# Antibody substitutions against chicken transthyretin

The target is transthyretin from Gallus gallus: APLVSHGSVDSKCPLMVKVLDAVRGSPAANVAVKVFKKAADGTWQDFATGKTTEFGEIHELTTEEQFVEGVYRVEFDTSSYWKGLGLSPFHEYADVVFTANDSGHRHYTIAALLSPFSYSTTAVVSDPQE

The starting binder is an antibody Fv: VH: QVQLQESGPGLVKPSETLSLTCTVSGFSVLLYPVHWVRQAPGKGLEWLGVIFGDLYRRYNTPFTSRLTISVDTSKNQFSLKLSSVTAADTAVYYCARLDDGGVDHWGQGTLVTVSS VL: EIVLTQSPDFQSVTPKEKVTITCRASQSVNEYLHWYQQKPDQSPKLLIKHASSLASGIPSRFSGSGSGTDFTLTINSLEAEDAATYYCQQNFRMPLTFGQGTKLEIK

The two are predicted to dock like this:
């Protein structure tokens, strides 16, 4: 089957991000994202990177095989985004830390709504077996 | 395929509330901002407001006291209510999805006439 | 609020001519200026995004240029089907705003 189009319906991506811009009323394109996975010694290891598309999404950050149980950190380079628009942001970056796949295989969309002085985040979690 | 379709009554009486729905498919109502835009007959396009899933709403200043935009995620629907309507609110109403480069999908629009 | 002013309001044009429509913003919108075509009784259709990028499925006779405050939509070798009203629109900052429109008719 083809990859899921824009949005999260029937996504084959185990980990997807979505970034929205509350100043412009649109998805936030070209936001750099880094993903880290927590190692046994408690340190963060590089896991994936990407940059959001014109739809504010990153497809194929990881694979089903690589996205095993663990603690992950998704870091959005929000300061570079706002500076590129000529605005002075408060935060250096935004991040979301969560435990994945500890109750069976799941697919995650991590969404961030950005403003220069605040951000909010939500997760959409789905069971690919359903 | 991304689709948006407006529906609602075509005629509304002055001082009453205009109620419209926008039924969508092909994208998550939680993950894409949806905008409402209207166009009076023979006139230009006027932005009314936006909803970002269940996180955020913003309305154009002239409408802040009369306009409510909402979402029902279980039905894949957005709603617009505009209270205390007058003939000046007669227009074609559109729901629209934006990407970074503007409106990538428009509904076909629905005409609402406010009859005095 | 960022005001977009288009010029001209109306133009009657001959097929195969080059047509230029301008849009001026009251303050900079960087490249976040988009162009739409609207035919009678239809929804607007995206032509140009980010000032100069042709939207999917749009003929190459359409082009856009500009940044900041001054923007131009060009139709090279006008065709009869291009009779429509054209709008510029910015999404640099809400409230989103549209130009007042430019109506093109074929003569």
């Amino acid at each position: 089957a083809p990859l899921v189009s824009h949005g999260s319906v029937d996504s084959k991506c185990p980990l997807m991000v979505k970034v929205l811009d509350a100043v412009r009323g649109s998805p936030a394109a070209n936001v750099a994202v880094k993903v880290f996975k927590k190692a046994a010694d408690g340190t963060w290891q590089d896991f994936a990177t990407g940059k959001t598309t014109e739809f504010g999404e990153i497809h194929e950050l990881t694979t089903e095989e690589q996205f095993v149980e663990g603690v992950y950190r998704v870091e959005f380079d929000t300061s570079s985004y706002w500076k590129g628009l000529g605005l002075s942001p408060f935060h250096e970056y935004a991040d979301v830390v969560f435990t994945a796949n500890d109750s069976g295989h799941r697919h995650y969309t991590i969404a961030a709504l950005l403003s220069p002085f605040s951000y909010s985040t939500t997760a959409v979690v789905s069971d690919p077996q359903e | 395929q991304v689709q948006l379709q407006e529906s609602g009554p075509g005629l509304v009486k002055p001082s009453e509330t205009l109620s419209l729905t926008c039924t969508v498919s092909g994208f998550s109502v939680l993950l894409y901002p949806v905008h409402w835009v209207r166009q009076a007959p023979g006139k230009g396009l006027e932005w009314l407001g936006v909803i970002f899933g269940d996180l955020y709403r913003r309305y154009n200043t002239p409408f802040t006291s009369r306009l409510t935009i909402s979402v029902d995620t279980s039905k894949n629907q957005f709603s617009l209510k505009l209270s205390s309507v007058t003939a000046a609110d007669t227009a074609v109403y559109y729901c629209a999805r934006l990407d970074d480069g503007g409106v990538d999908h428009w509904g076909q629009g629905t005409l609402v006439t406010v009859s005095s | 609020e960022i005001v977009l002013t288009q010029s001209p309001d109306f133009q009657s044009v001959t097929p195969k001519e080059k047509v230029t429509i301008t849009c001026r913003a009251s303050q900079s919108v960087n490249e976040y200026l988009h162009w739409y075509q609207q035919k009678p009784d239809q929804s607007p259709k995206l032509l140009i995004k980010h000032a100069s990028s042709l939207a999917s499925g749009i003929p190459s006779r359409f082009s856009g240029s500009g940044s900041g405050t001054d923007f131009t939509l060009t139709i090279n070798s006008l065709e009869a089907e291009d009779a429509a009203t054209y709008y510029c629109q910015q999404n640099f900052r809400m409230p989103l705003t549209f130009g007042q429109g430019t109506k093109l008719e074929i003569k």

The site includes the target's Ala22 to Pro27 stretch, which carries Arg24, and a strand surface bearing Lys18, Leu20, Leu113 and Thr122. Nearby are Glu54, Phe55 and Glu57 in a loop and Leu85 in a helix.

Binder residues carry H: for the heavy chain or L: for the light chain, and target residues have no prefix. Numbering is sequential along each chain. All structures and binding outcomes here are computed predictions, not measurements.

## 1. H:Asp100Gly + L:Asn30Ser + L:Tyr32Phe + L:Asn91Phe

Is this combination favourable or unfavourable for binding?

It is predicted to be unfavourable, so the starting design remains the current lead. Glycine gives up H:Asp100's salt bridge to Arg24, L:Phe91 loses a backbone hydrogen bond to that arginine, and the pose shifts. L:Ser30 loses only marginal contacts, and L:Phe32 keeps its packing. A looser hold on Arg24 is a plausible cause, though no substitution is isolated.

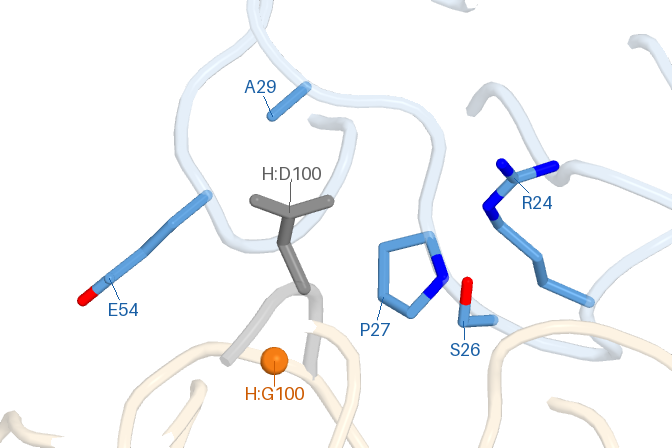
H:Asp100Gly near Arg24 and Glu54, with the old side chain gray, the new one orange and target residues blue. These views use one predicted model apiece and draw its polar contacts as dashes; only those that persist from model to model count as bonds in the text.

## 2. H:Tyr56Phe

Where does H:Tyr56Phe stand relative to the current lead?

It is ahead in predicted binding and becomes the lead. Without its hydroxyl, this CDR-H2 ring still rests against Leu113 and also reaches Ala22. These nonpolar neighbours probably suit the less polar ring.

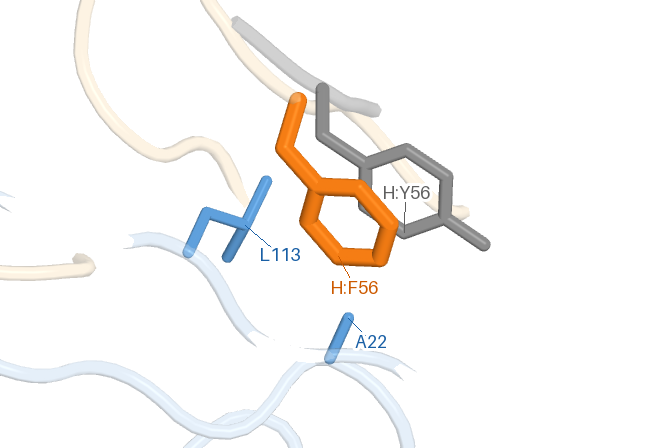
H:Tyr56Phe beside Ala22 and Leu113.

## 3. H:Pro33Thr

Would H:Pro33Thr hurt binding?

Yes, probably, according to the prediction, so proline stays. Either residue contacts Leu20 from CDR-H1, but nearby H:His35 loses its packing against Gly25. A small polar side chain may fit this spot less well.

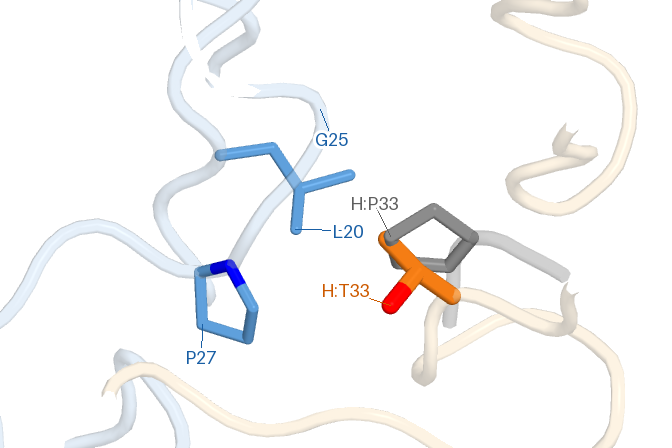
H:Pro33Thr with Leu20, Gly25 and Pro27.

## 4. H:Leu98Ala + L:Tyr32Phe + L:Ser52Thr + L:Asn91Phe

Is this variant worth pursuing for binding?

No, it is predicted to bind far worse. H:Ala98 no longer packs against Ser26, and L:Phe91 loses asparagine's hydrogen bonds to Arg24 and Ser26. The unchanged H:Asp100 also loses its salt bridge to Arg24. L:Phe32 keeps its contacts and L:Thr52 has no steady ones. Disrupted polar bonding may explain the drop, but the blame cannot be divided.

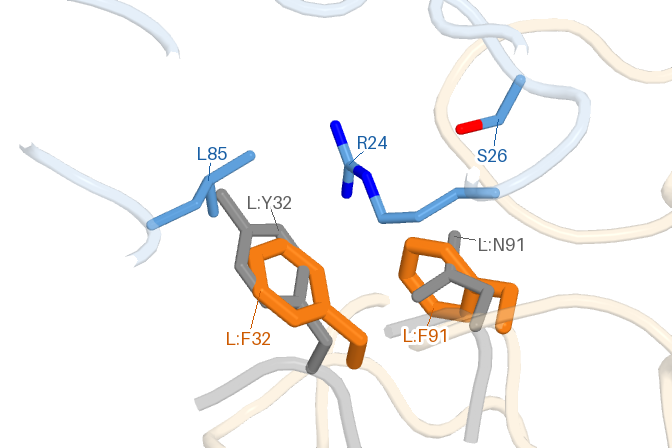
L:Tyr32Phe + L:Asn91Phe with Arg24, Ser26 and Leu85.

## 5. H:Leu55Met

What is the binding outcome of H:Leu55Met?

Predicted binding improves slightly, and the substitution is kept. Leucine in CDR-H2 only grazes Leu113 and Thr122, whereas methionine lies against Leu113, Ser120, Thr121 and Thr122. Its longer, flexible chain seems better able to reach these strands.

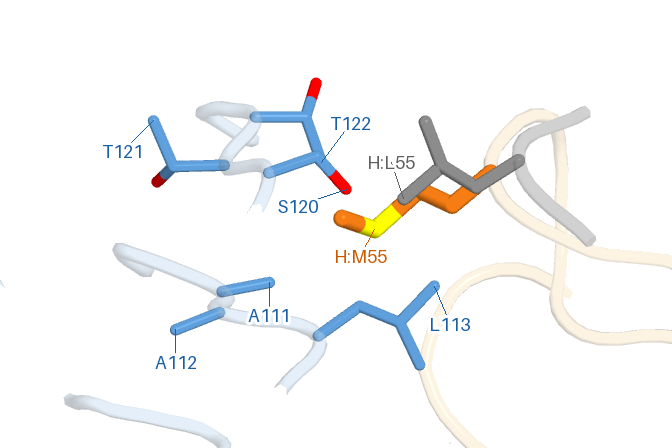
H:Leu55Met with Leu113, Ser120, Thr121 and Thr122.

## 6. H:Pro33Leu + H:Leu98Ala + L:Tyr32Phe + L:Met94Leu

Does this combination make the binder stick better?

Yes, it improves predicted binding, and all four substitutions enter the current lead. H:Leu33 extends proline's contact with Leu20 to Gly25, Ser26 and Pro27, while H:Ala98 withdraws from Ser26. L:Phe32 still meets Arg24 and Leu85, and L:Leu94 preserves the backbone hydrogen bond with Val23. The wider reach of H:Leu33 may contribute, but the gain belongs to the group.

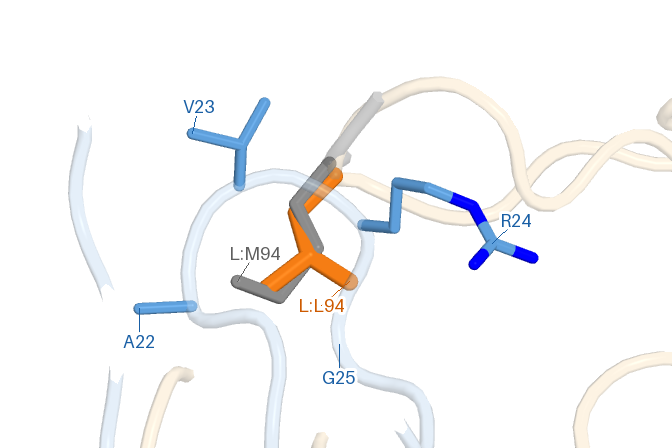
L:Met94Leu with Ala22, Val23, Arg24 and Gly25.

## 7. L:Arg93Gln

Is L:Arg93Gln favourable or unfavourable?

Neither; it looks neutral in the prediction, and arginine stays. Both residues merely brush Val23 and Arg24 from CDR-L3, which suggests that charge here matters little.

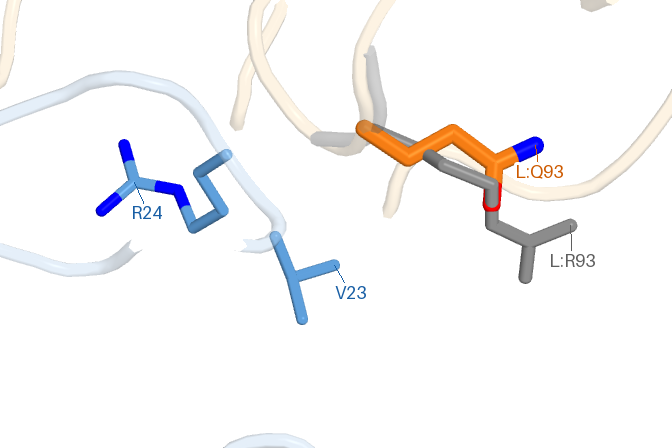
L:Arg93Gln beside Val23 and Arg24.

## 8. H:Leu33Ser

How does H:Leu33Ser compare with the current lead?

It falls far behind in predicted binding. Serine makes a hydrogen bond to the Gly25 backbone but gives up leucine's packing across Leu20 and Gly25 to Pro27. The polar bond apparently cannot replace that nonpolar bulk.

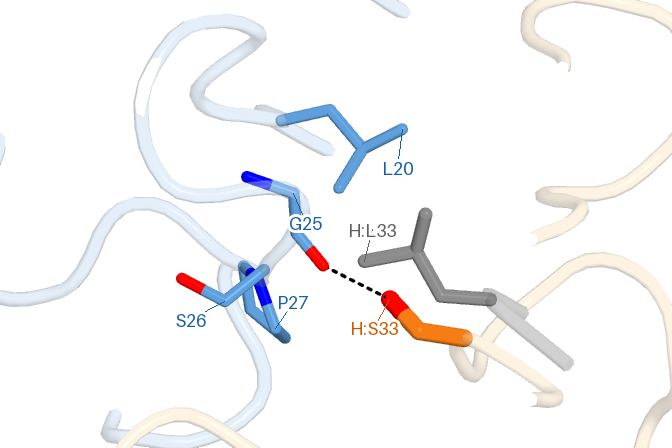
H:Leu33Ser with Leu20, Gly25, Ser26 and Pro27.

## 9. H:Asp100Gly

Would H:Asp100Gly alone hurt binding?

Yes, it is predicted to hurt slightly, so aspartate stays. CDR-H3 loses its salt bridge to Arg24, backbone hydrogen bonds with Arg24 and Glu54, and contact with Ala29. Glycine's missing charge and greater flexibility may both matter, although the penalty is smaller than these losses suggest.

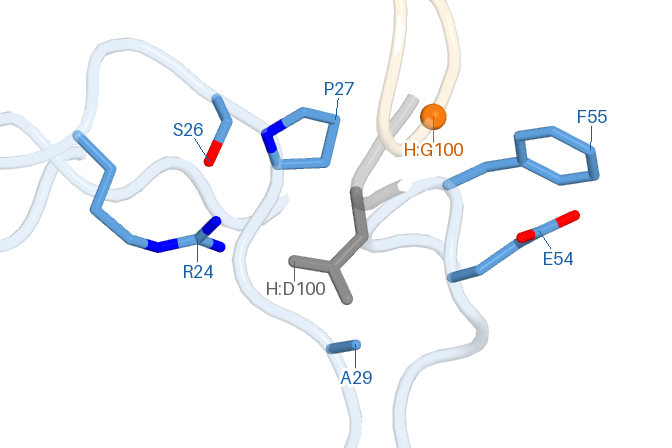
H:Asp100Gly with Arg24, Ala29 and Glu54.

## 10. L:Asn91Phe

Is L:Asn91Phe worth pursuing by itself?

No, its predicted binding is worse. Asparagine in CDR-L3 hydrogen-bonds to Arg24 through both backbone and side chain, while phenylalanine only skims Arg24 and Ser26. This spot seems to need a compact polar residue, which may partly explain variants 1 and 4.

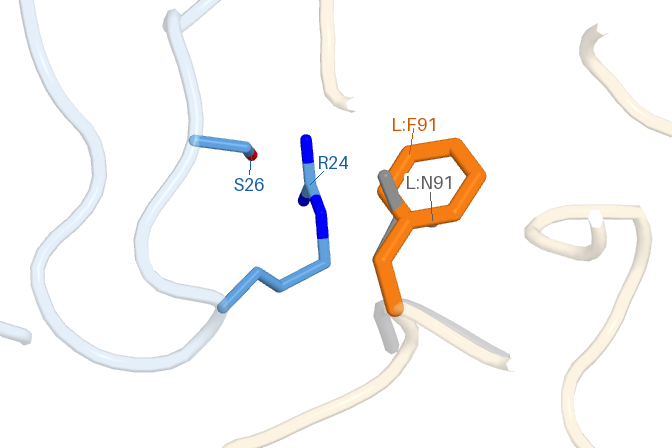
L:Asn91Phe beside Arg24 and Ser26.

## 11. H:Leu33Tyr

What does H:Leu33Tyr do to binding?

It greatly impairs predicted binding, so leucine stays. Tyrosine still contacts Leu20, Gly25 and Ser26 and adds a hydrogen bond to the Asp21 backbone, but loses Pro27. These contacts hardly explain so large a drop; the ring may be too bulky or polar.

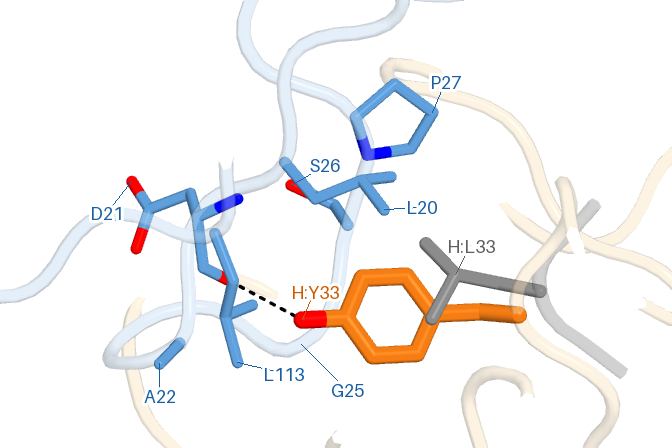
H:Leu33Tyr with Leu20, Asp21, Gly25, Ser26 and Pro27.

## 12. H:Arg97Tyr

Does H:Arg97Tyr make the binder stick better?

No, predicted binding stays roughly level, and arginine is retained. This CDR-H3 position trades a faint contact with Phe55 for packing and a hydrogen bond with His6, near the target's N-terminus. Losses elsewhere, including H:Tyr32's bond to Glu57, may offset any gain.

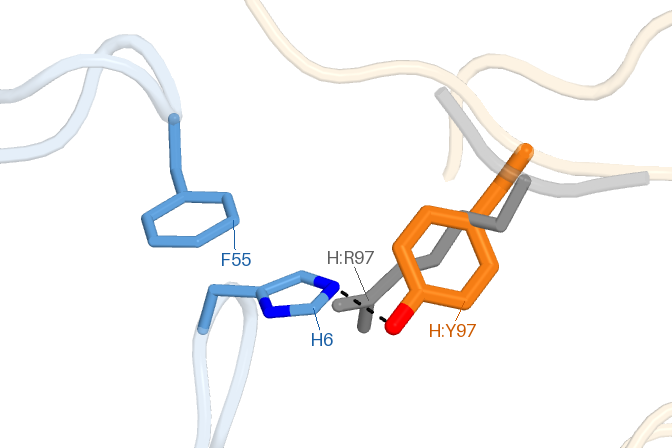
H:Arg97Tyr with His6 and Phe55.

## 13. L:Phe92Asn

Is L:Phe92Asn favourable or unfavourable?

It is predicted to be slightly unfavourable and is dropped. Both residues lightly touch Val23 and Arg24 from CDR-L3, but only phenylalanine reaches Leu85. The ring may supply a little useful nonpolar cover.

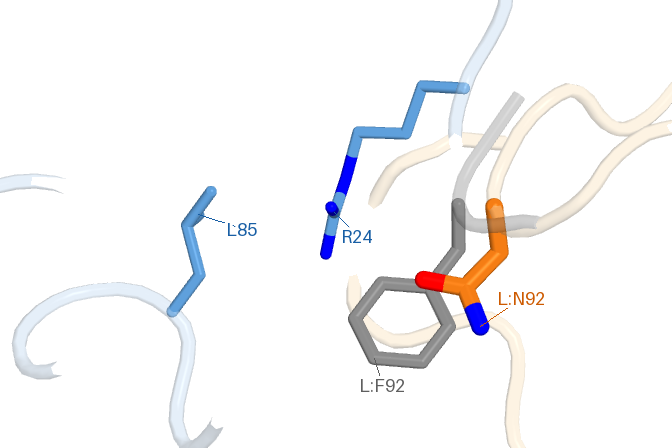
L:Phe92Asn with Arg24 and Leu85.

## 14. H:Asp100Gly + L:Asn30Ser + L:Ser52Thr + L:Asn91His

Where does this variant stand against the current lead?

It is behind in predicted binding. H:Gly100 loses the salt bridge to Arg24, and L:His91 exchanges hydrogen bonds with that arginine for one to the Gly25 backbone and contact with Ser26. Neither L:Ser30 nor L:Thr52 steadily touches the target. Releasing Arg24 from both chains is a likely cause.

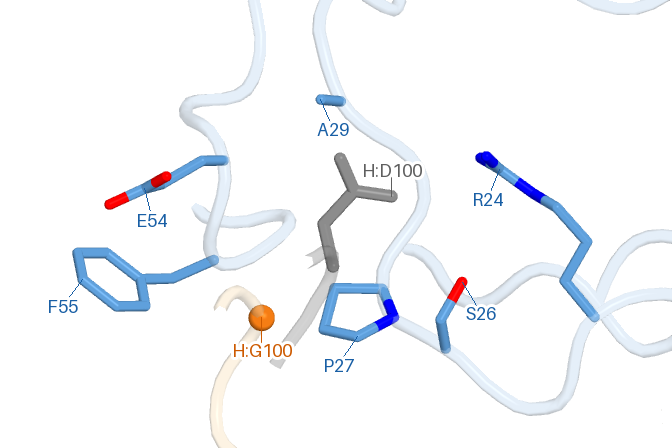
H:Asp100Gly with Arg24, Pro27, Glu54 and Phe55.

## 15. L:Lys49Asn

Would L:Lys49Asn hurt binding?

No, the prediction shows no real effect, and the current lead stands. This framework position loses its salt bridge to Glu54. Either the bridge contributes little, or new contacts such as H:Tyr32 with Phe55 compensate.

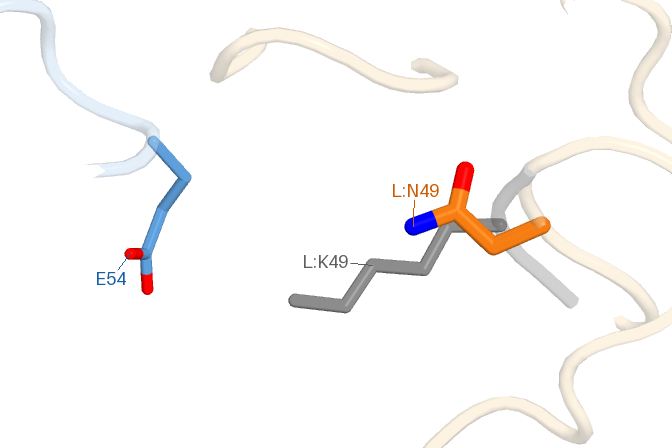
L:Lys49Asn beside Glu54.

## 16. H:Leu33Thr + H:His35Asn + H:Phe52Asn + L:Phe92Gln

Is this combination worth pursuing?

No, it is predicted to bind far worse. In the current lead, H:Leu33 and H:Phe52 both cover Leu20, while H:His35 and L:Phe92 make only light contacts. The variant cannot be placed reliably on the target, so its contacts are unknown. Losing so much nonpolar surface at once may be responsible.

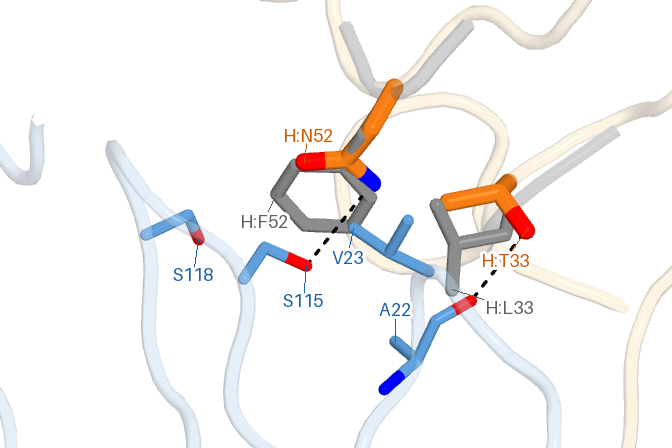
H:Leu33Thr + H:Phe52Asn, with the old binder laid onto the new pose, near Ala22, Val23, Ser115 and Ser118.

## 17. H:Phe56Tyr + H:Asp100Gly + L:Ser52Thr + L:Leu94Gln

What is the binding outcome of these substitutions?

Predicted binding is greatly impaired, and the variant is dropped. H:Gly100 loses its hold on Arg24 and Glu54, L:Gln94 loses the backbone bond with Val23 and packing against Arg24 and Gly25, and the pose shifts. H:Tyr56 and L:Gln94 each gain a hydrogen bond to the Ala22 backbone, apparently too little to compensate. L:Thr52 again makes no steady contact.

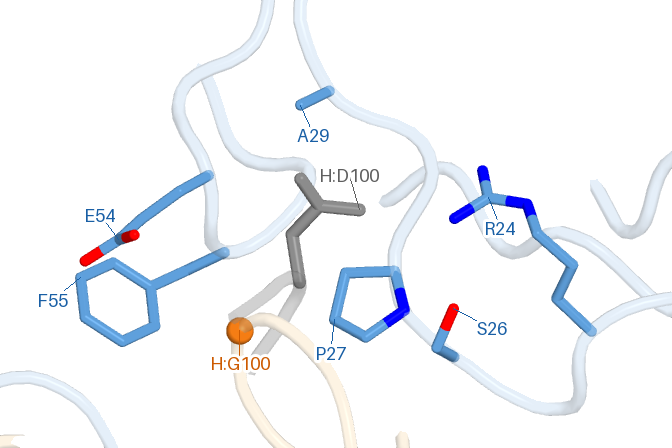
H:Asp100Gly with Arg24, Ala29, Glu54 and Phe55.

## Which design comes out best?

Variant 6 does, with far better predicted binding than the start and a confidently modelled interface. It carries H:Pro33Leu + H:Leu55Met + H:Tyr56Phe + H:Leu98Ala + L:Tyr32Phe + L:Met94Leu.

Its sequence is: VH: QVQLQESGPGLVKPSETLSLTCTVSGFSVLLYLVHWVRQAPGKGLEWLGVIFGDMFRRYNTPFTSRLTISVDTSKNQFSLKLSSVTAADTAVYYCARADDGGVDHWGQGTLVTVSS VL: EIVLTQSPDFQSVTPKEKVTITCRASQSVNEFLHWYQQKPDQSPKLLIKHASSLASGIPSRFSGSGSGTDFTLTINSLEAEDAATYYCQQNFRLPLTFGQGTKLEIK

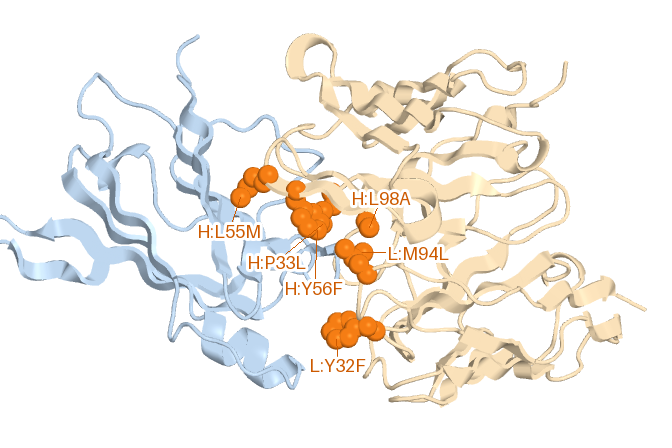
The whole final complex, with the target pale blue, the binder pale orange and side chains that differ from the start as orange spheres.

## What does this target want from a binder?

The predictions favour nonpolar cover over Leu20, Ala22 and Leu113: a medium-sized aliphatic residue at H:Leu33, a long flexible one at H:Met55 and a ring without a hydroxyl at H:Phe56. Around Arg24, they favour the hydrogen bonds of compact L:Asn91 and, more modestly, acidic H:Asp100. H:Phe52, L:Phe32 and L:Leu94 add packing, though none is tested alone.

They disfavour small polar residues or tyrosine in place of H:Leu33, phenylalanine in place of L:Asn91, and combinations that release Arg24. Replacing L:Lys49, L:Arg93 or H:Arg97 makes little difference in the variants tried, and a new hydrogen bond is not expected to help if it costs packing at the heart of the site.